# Mutating a minibinder against Immunity protein 53

The target, Immunity protein 53 from Actinomycetes (possibly a single domain of it): MSAFRFVQDWYAAQCDGEWEHEFGMTIKTLDNPGWIFEIDIAHTSADGRRLTKALTEPGPARWIWSWCDGRKFGAACDPASLEDAFARFRAFIEKTL

The starting binder, 75 residues long: QEYPIRFKAGISEEEANVMGWLALRRFAAAYEEGDEEAFERYREALREFRENHPETYIEVAREQGLEEYLPLVEQ

Co-folded model of the target and the binder:
């Protein structure tokens, strides 16, 4: 399953008629350029789970930040690494970080 | 393709934070490795960061424990 499909399916699984009216996700571009991706984990099975900010550099122009404060997961990355940023979220949810 | 890191005044503090984490780590690494071209490039970016986003600039250094590198930005 692709990292994009994982994020899509995870979000859909949180939608129960109540959660999606208070919580959700954003994906935006950066001026620099790049991407920033944020998704609420509050009131989900991952609520309270933290991730200390971490940098991954899988190649020369490739950078991915990921973090979580216990309520919201975030990742930011270069223009070519959005799917890798989604893979960081998958690893975080699956507890393989 | 690599892009120069910029800290324009109009970017959000959130963008400044995530880009600042990247720039400061690369600046510190360039200094420790003796890469003068990268060092000067990231120093220039960090001067823009300090000028345009001064509170986030300090916060980023504290978050990473890299405050000792800030004097090198100003030289």
């Amino acid at each position: 399953m692709s990292a994009f499909r994982f994020v899509q399916d995870w979000y859909a699984a949180q939608c129960d008629g109540e959660w999606e009216h208070e919580f959700g996700m954003t994906i935006k571009t950066l001026d620099n350029p790049g991407w920033i991706f944020e998704i609420d984990i509050a009131h989900t099975s991952a609520d309270g789970r933290r991730l200390t900010k971490a940098l991954t550099e899988p190649g020369p122009a490739r950078w991915i930040w990921s973090w979580c404060d216990g309520r919201k997961f975030g990742a930011a990355c270069d223009p070519a690494s959005l799917e890798d940023a989604f893979a960081r979220f998958r690893a975080f949810i699956e507890k393989t970080l | 393709q690599e892009y120069p890191i910029r800290f324009k005044a109009g970017i959000s503090e959130e963008e400044a934070n995530v880009m600042g984490w990247l720039a400061l780590r690369r600046f510190a690494a360039a200094y420790e490795e003796g890469d003068e071209e990268a060092f000067e490039r990231y120093r220039e970016a960090l001067r823009e960061f300090r000028e345009n986003h001064p509170e986030t600039y300090i916060e980023v250094a504290r978050e990473q424990g890299l405050e000792e590198y800030l004097p090198l930005v100003e030289q």

The site combines target strands, carrying Ile36, Leu55 and Trp65, with loops carrying Asp31, Asn32, Lys53, Glu57 and Trp63. The binder lays its first helix across this surface, helped by its N-terminal loop and one salt bridge from helix 3. All structures and binding effects here are computed, and none has been tested experimentally.

Each mutant is built on the baseline, the best binder so far, and compared with it.

## Lys8Asn/Glu14Phe/Gln64Tyr

Binder Lys8 forms a salt bridge with target Asp31, Glu14 rests on target Ile36 near the like-charged Glu38, and Gln64 grazes target Trp65. With these mutations, the binder is expected to bind far less tightly.

Phe14 packs against target Ile36, Glu38 and Trp67, and Tyr64 against Trp65, but Asn8 offers Asp31 only a hydrogen bond. The new aromatic packing may not repay the lost charge pair.

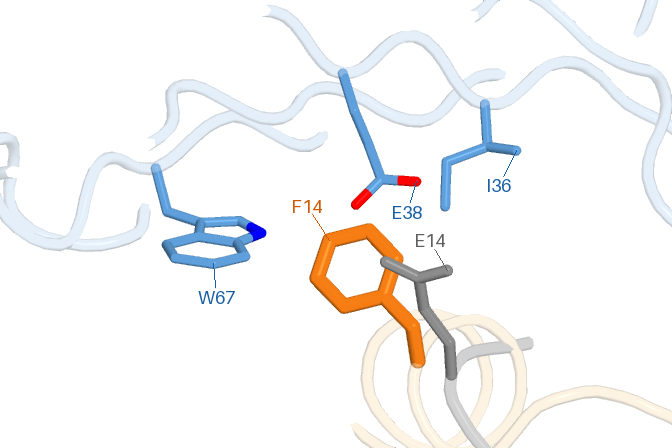
Glu14Phe beside target Ile36, Glu38 and Trp67, with the old side chain gray, the new one orange and target residues blue. Throughout, dashed lines are the polar contacts of just the one model drawn; the text counts only contacts that most of the models share.

## Asn17Glu/Val18Ala/Arg25Asn

Binder Asn17 has no steady partner, Val18 packs on target Trp67 and Ala76, and Arg25 lies against target Leu55 and Trp65. The mutant's complex is likely looser than the baseline's.

Glu17 finds no partner either, while Ala18 and Asn25 only brush the target. Shortening two packing side chains at once may leave this helix poorly seated.

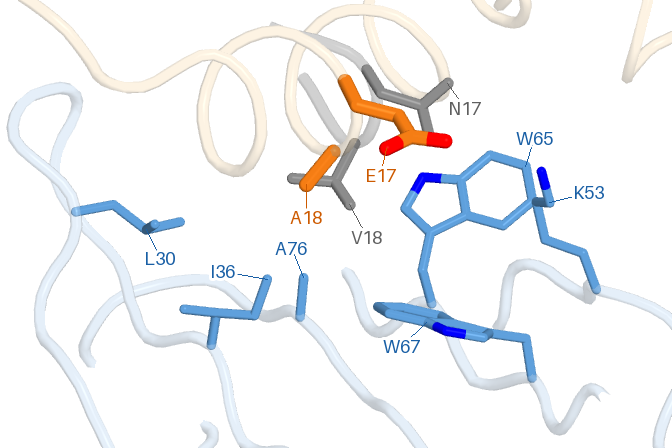
Val18Ala and Asn17Glu with target Lys53, Trp65, Trp67 and Ala76.

## Gln1Tyr/Ile5His/Arg6Thr

In the binder's opening loop, Gln1 skims target Ala61, Ile5 skims target Asn32, and Arg6 makes a backbone hydrogen bond to Asn32. For this mutant, binding probably deteriorates sharply.

His5 and Thr6 both make backbone bonds to Asn32, and Tyr1 has no lasting contact. Elsewhere, binder Tyr3 leaves target Pro79, binder Glu15 loses a bond to Asn32, and binder Arg25 leaves target Trp65, suggesting that the altered loop disturbs its surroundings.

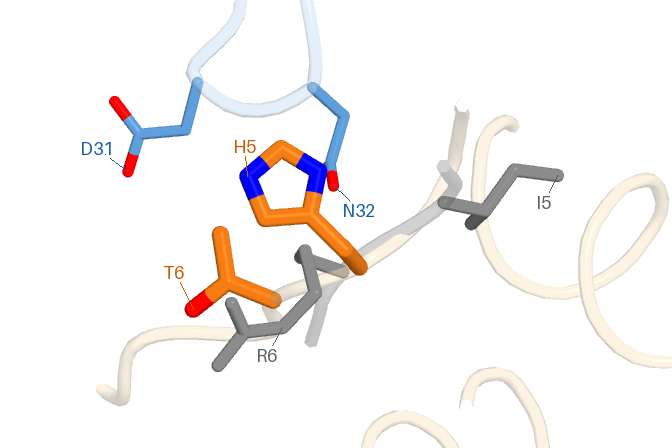
Arg6Thr and Ile5His next to target Asp31 and Asn32.

## Arg6Gln/Arg26Tyr/Glu63Asp

Binder Arg6 bonds to target Asn32, while Arg26 and Glu63 form salt bridges with target Glu57 and Lys53, respectively. This mutant's affinity probably sinks far below the baseline's.

No reliable bound structure emerges. Tyrosine lacks arginine's charge and aspartate has less reach than glutamate, so both bridges may suffer.

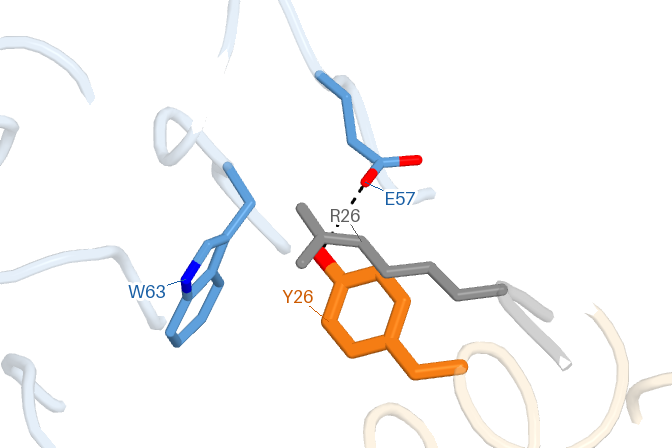
Arg26Tyr with target Glu57 and Trp63.

## Tyr3Ser/Arg6Thr/Leu22Phe

Binder Tyr3 packs on target Pro33 and Pro79, Arg6 bonds to target Asn32, and Leu22 nestles against target Leu55 and Trp63. The computed outcome is strongly negative for binding.

Thr6 adds a hydrogen bond to Asn32, but Ser3 loses both prolines and Phe22 keeps only Trp63. Aromatic rings pack well against proline, so losing that nonpolar contact is a plausible cost.

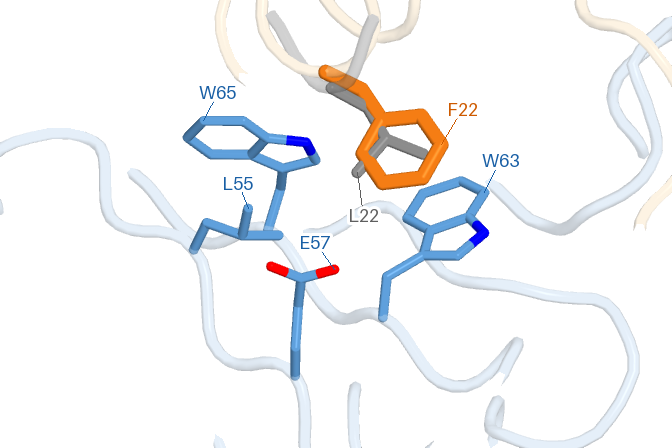
Leu22Phe among target Leu55, Glu57, Trp63 and Trp65.

## Glu2Phe/Glu15Val

Binder Glu2 touches target Ala61. Binder Glu15 packs on target Leu30 and Asp31 and hydrogen-bonds to the backbone of Asp31 and Asn32, despite Asp31's matching charge. Under these mutations, predicted affinity drops steeply.

The binder has no convincing placement. A carboxylate is well suited to accepting hydrogen bonds from a loop's backbone, which valine's side chain cannot do.

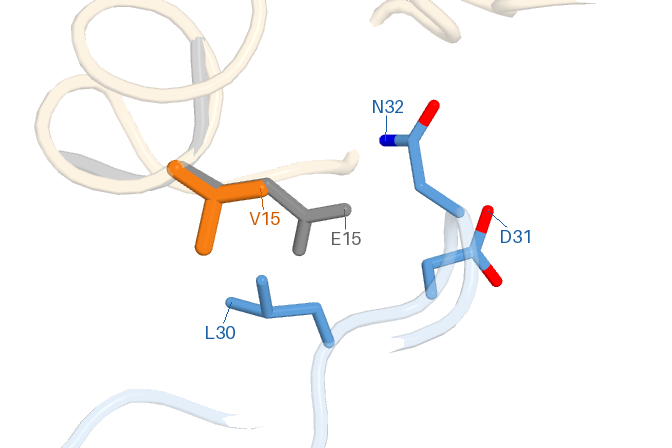
Glu15Val, laid onto the earlier design's pose, beside target Leu30, Asp31 and Asn32.

## Ile5Arg/Glu14Asp/Arg25Ser

Binder Ile5 lightly touches target Asn32, Glu14 packs on target Ile36, and Arg25 on target Leu55 and Trp65. This mutant is expected to bind much more weakly.

Its position on the target is uncertain. Aspartate and serine are shorter and less helix-friendly than the residues they replace, which could undermine helix 1.

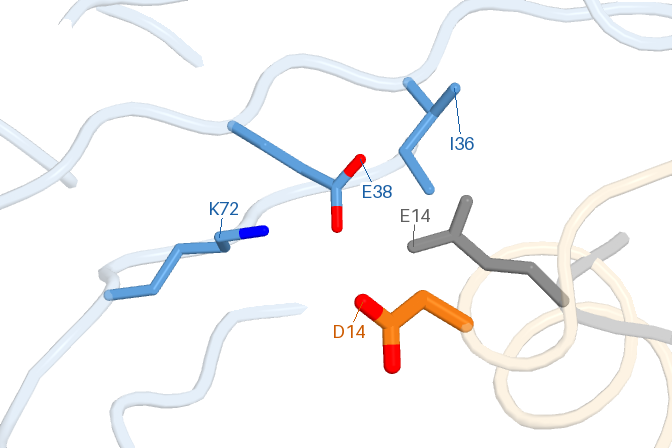
Glu14Asp with target Ile36, Glu38 and Lys72.

## Arg25Asn/Leu66Lys

Binder Arg25 lies along target Leu55 and Trp65, while Leu66, in helix 4, has no steady target contact. The resulting complex is likely tighter, and this mutant becomes the baseline.

Asn25 keeps Leu55 and hydrogen-bonds to target Glu57. Binder Leu22 also reaches Glu57, and binder Val18 trades target Trp67 for Trp63 and Trp65, as though the helix has resettled. Lys66 stays off the interface. Arg25Asn also appeared in a weaker mutant, so its value may depend on its companions.

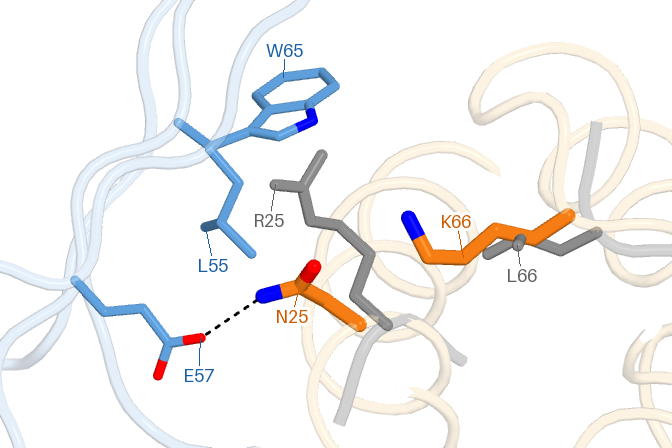
Arg25Asn and Leu66Lys, shown with target Leu55, Glu57 and Trp65.

## Arg6His/Glu15Lys/Trp21Phe

Binder Arg6 and Glu15 both bond to the target's Asp31–Asn32 loop, and Trp21 packs on target Lys53 and Trp65. Binding probably deteriorates severely.

Modeling yields no trustworthy complex. Lysine might seem a natural partner for Asp31, but it cannot accept hydrogen bonds as glutamate does. The smaller ring at 21 may cost packing too.

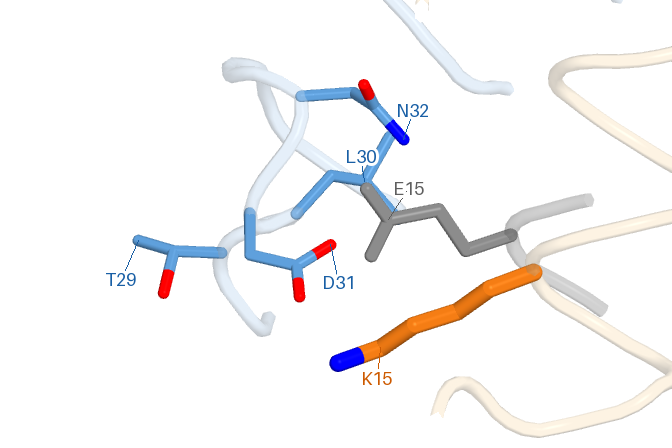
Glu15Lys near target Thr29, Leu30, Asp31 and Asn32.

## Asn17Val/Val18Leu/Glu63Tyr

In this baseline, binder Asn17 hydrogen-bonds to target Lys53, Glu63 forms a salt bridge with that lysine, and Val18 packs on target Trp63, Trp65 and Ala76. Affinity probably falls well below the baseline's.

Leu18 contacts target Trp65 and Trp67, but Val17 hardly reaches Lys53 and Tyr63 loses it. Binder Asn25 also lets go of target Leu55 and Glu57. Stripping Lys53 of both polar partners is a likely contributor.

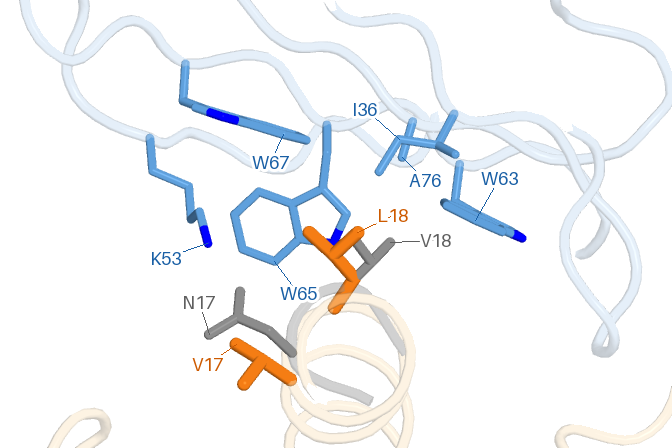
Val18Leu and Asn17Val with target Lys53, Trp63, Trp65 and Trp67.

## Val18Ala/Met19Leu/Glu40Gln

Binder Val18 sits against target Trp63, Trp65 and Ala76, and Met19 against target Asn32 and Trp63. Glu40, in helix 2, has no steady partner. The computed effect on binding is heavily negative.

No dependable binding mode appears. Branched leucine may fit poorly where flexible methionine did, though its effect cannot be separated from the others.

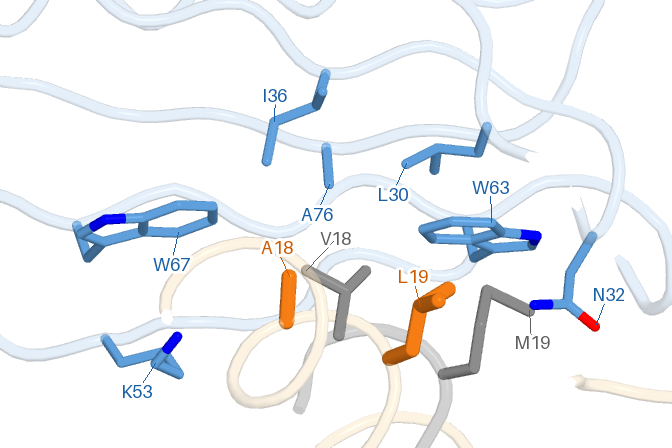
Val18Ala and Met19Leu with target Asn32, Trp63, Trp67 and Ala76.

## Glu15Tyr/Glu63Tyr

Binder Glu15 grips the target's Asp31–Asn32 backbone, and Glu63 pairs with target Lys53. With two tyrosines in their place, predicted affinity moves far downward.

The complex cannot be modeled with confidence. Bulky, neutral rings are probably poor substitutes for carboxylates at these polar contacts.

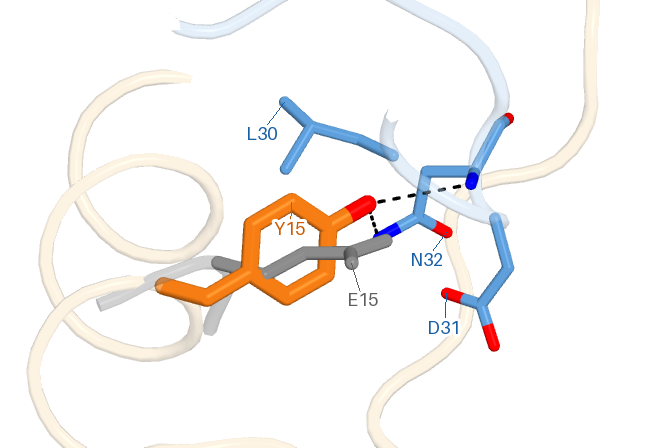
Glu15Tyr beside target Leu30, Asp31 and Asn32.

## Lys8Arg/Glu14Phe/Glu15Ile

Binder Lys8 pairs with target Asp31, Glu14 now pairs with target Lys28 while touching Ile36, and Glu15 bonds to the target loop. The binder is expected to hold on far less tightly.

Again there is no credible placement. Arg8 preserves the positive charge, so the likelier problem is replacing two polar contacts with hydrophobic side chains.

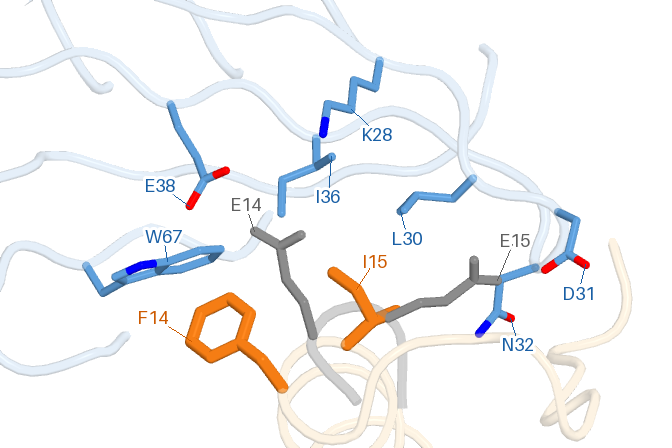
Glu15Ile and Glu14Phe with target Lys28, Asp31, Asn32 and Ile36.

## Asn17Glu/Tyr42Leu

Binder Asn17 hydrogen-bonds to target Lys53, and Tyr42, in helix 2, makes no steady target contact. This complex is likely about as tight as the baseline's, so the baseline stays.

Neither new residue engages the target. Binder Trp21 gains target Trp67, while binder Val18 and Leu22 shed some packing, changes that may roughly cancel.

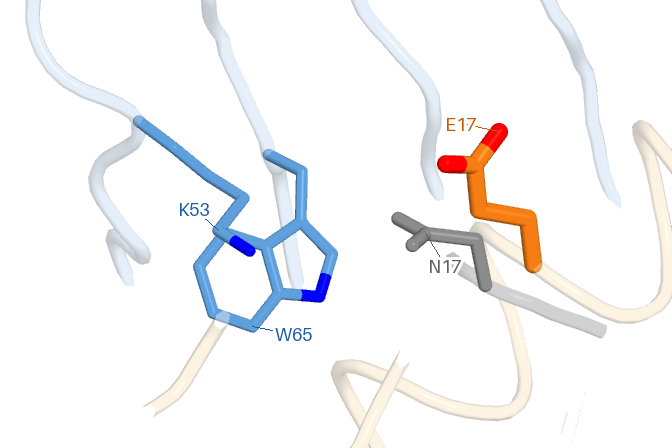
Asn17Glu with target Lys53 and Trp65.

## Arg6Gln/Lys8His/Val18Trp

Binder Arg6 bonds to target Asn32, Lys8 pairs with target Asp31, and Val18 packs on target Trp63, Trp65 and Ala76. Binding probably worsens greatly.

Gln6 keeps the backbone bond, and Trp18 spreads across target Leu30, Ile36, Trp65, Trp67 and Ala76. However, His8 reduces a salt bridge to a hydrogen bond, and binder Glu14 loses target Lys28 and Ile36. The large ring may gain its contacts at a neighbor's expense.

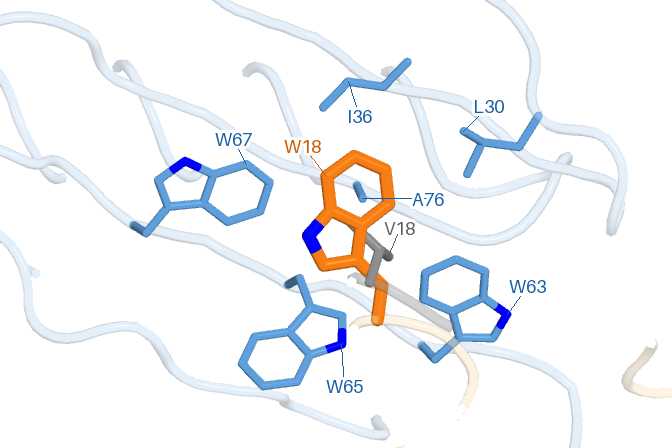
Val18Trp among target Leu30, Ile36, Trp63, Trp65, Trp67 and Ala76.

## Asn17Glu/Val18Ala/Thr56Ile

Binder Asn17 bonds to target Lys53, Val18 touches target Trp63, Trp65 and Ala76, and Thr56, in helix 3, has no steady partner. Affinity probably rises above the baseline's, and these mutations are carried forward.

Glu17 forms a salt bridge with Lys53 and joins Ala18 in packing on Trp65, although binder Glu14 loses target Lys28 and Ile36. Alanine may make room for Glu17, but that cannot be the whole story: the same pair, with Asn25, fared worse earlier. That mutant lacked only Lys66 and Ile56. Neither contacts the target, so their help is presumably indirect.

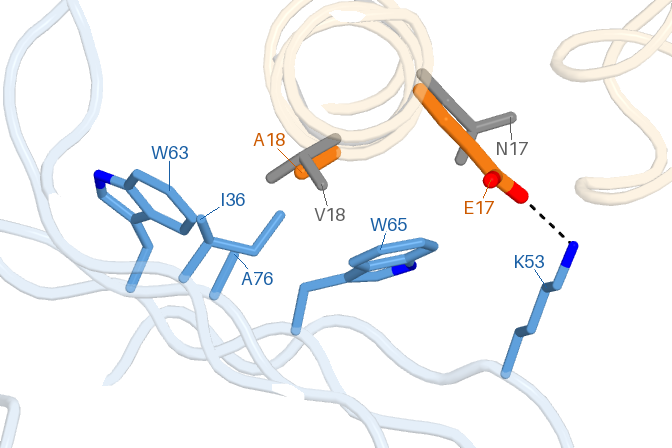
Val18Ala and Asn17Glu with target Lys53, Trp63, Trp65 and Ala76.

## Glu15Asn/Arg26Asn/Glu63Gln

Binder Glu15 bonds to the target's Asp31–Asn32 loop, Arg26 pairs with target Glu57, and Glu63 with target Lys53. The computed outcome is very unfavorable for binding.

No well-defined complex results. Amides can still hydrogen-bond, but they cannot form either salt bridge, and Asn15 may be too short to reach the loop.

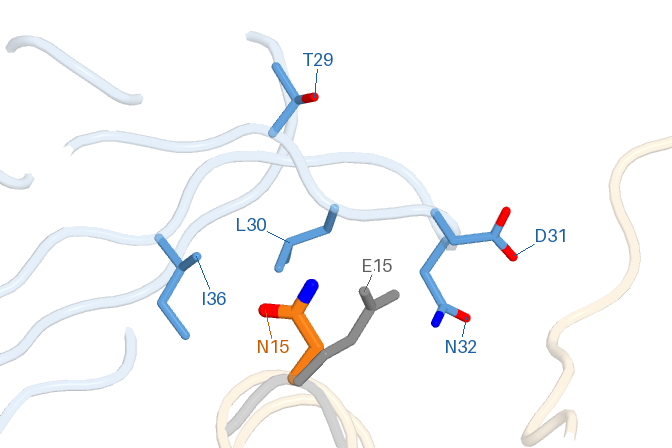
Glu15Asn, laid onto the earlier design's pose, near target Leu30, Asp31 and Asn32.

## The final design

The best binder carries Asn17Glu/Val18Ala/Arg25Asn/Thr56Ile/Leu66Lys. It has a confidently modeled interface and is predicted to bind far better than the starting design.

Its sequence: QEYPIRFKAGISEEEAEAMGWLALNRFAAAYEEGDEEAFERYREALREFRENHPEIYIEVAREQGKEEYLPLVEQ

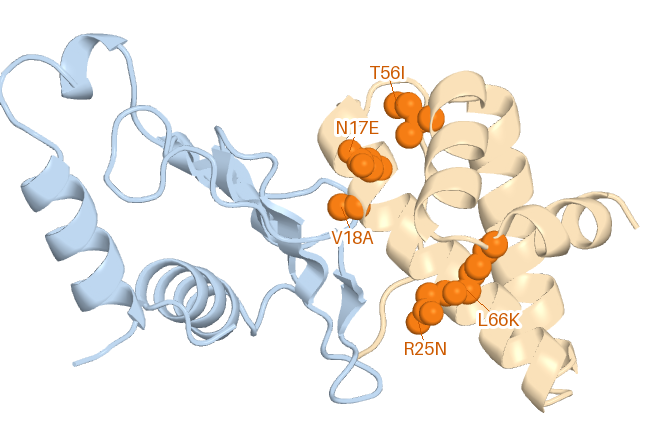
The whole final complex, with the target pale blue, the binder pale orange and side chains that differ from the start as orange spheres.

## What this target wants

At the target's Asp31–Asn32 loop, the predictions favor glutamate at binder position 15 to hydrogen-bond with the backbone, and lysine at 8 to pair with Asp31. Every mutant replacing Glu15 loses a reliable bound structure, though each carries other mutations too. They also favor keeping binder Tyr3 against the target's prolines, and retaining binder Arg6 and Glu14, although the final contacts do not explain why those two side chains should matter.

Across target Leu55, Trp63 and Trp65, the favored binder surface is the nonpolar set of Met19, Trp21 and Leu22, with a small residue at 18. Around it, the models favor complementary polar groups: binder Glu17 and Glu63 for target Lys53, and binder Arg26 and Asn25 for target Glu57. The gains at 17, 18 and 25 appear to depend on context, including binder Ile56 and Lys66 away from the interface.

The predictions argue against neutralizing the bridges to target Asp31, Lys53 and Glu57, putting bulk at binder position 18, or swapping polar anchors for hydrophobic residues. On this surface, extra packing does not appear to make up for a lost polar partner.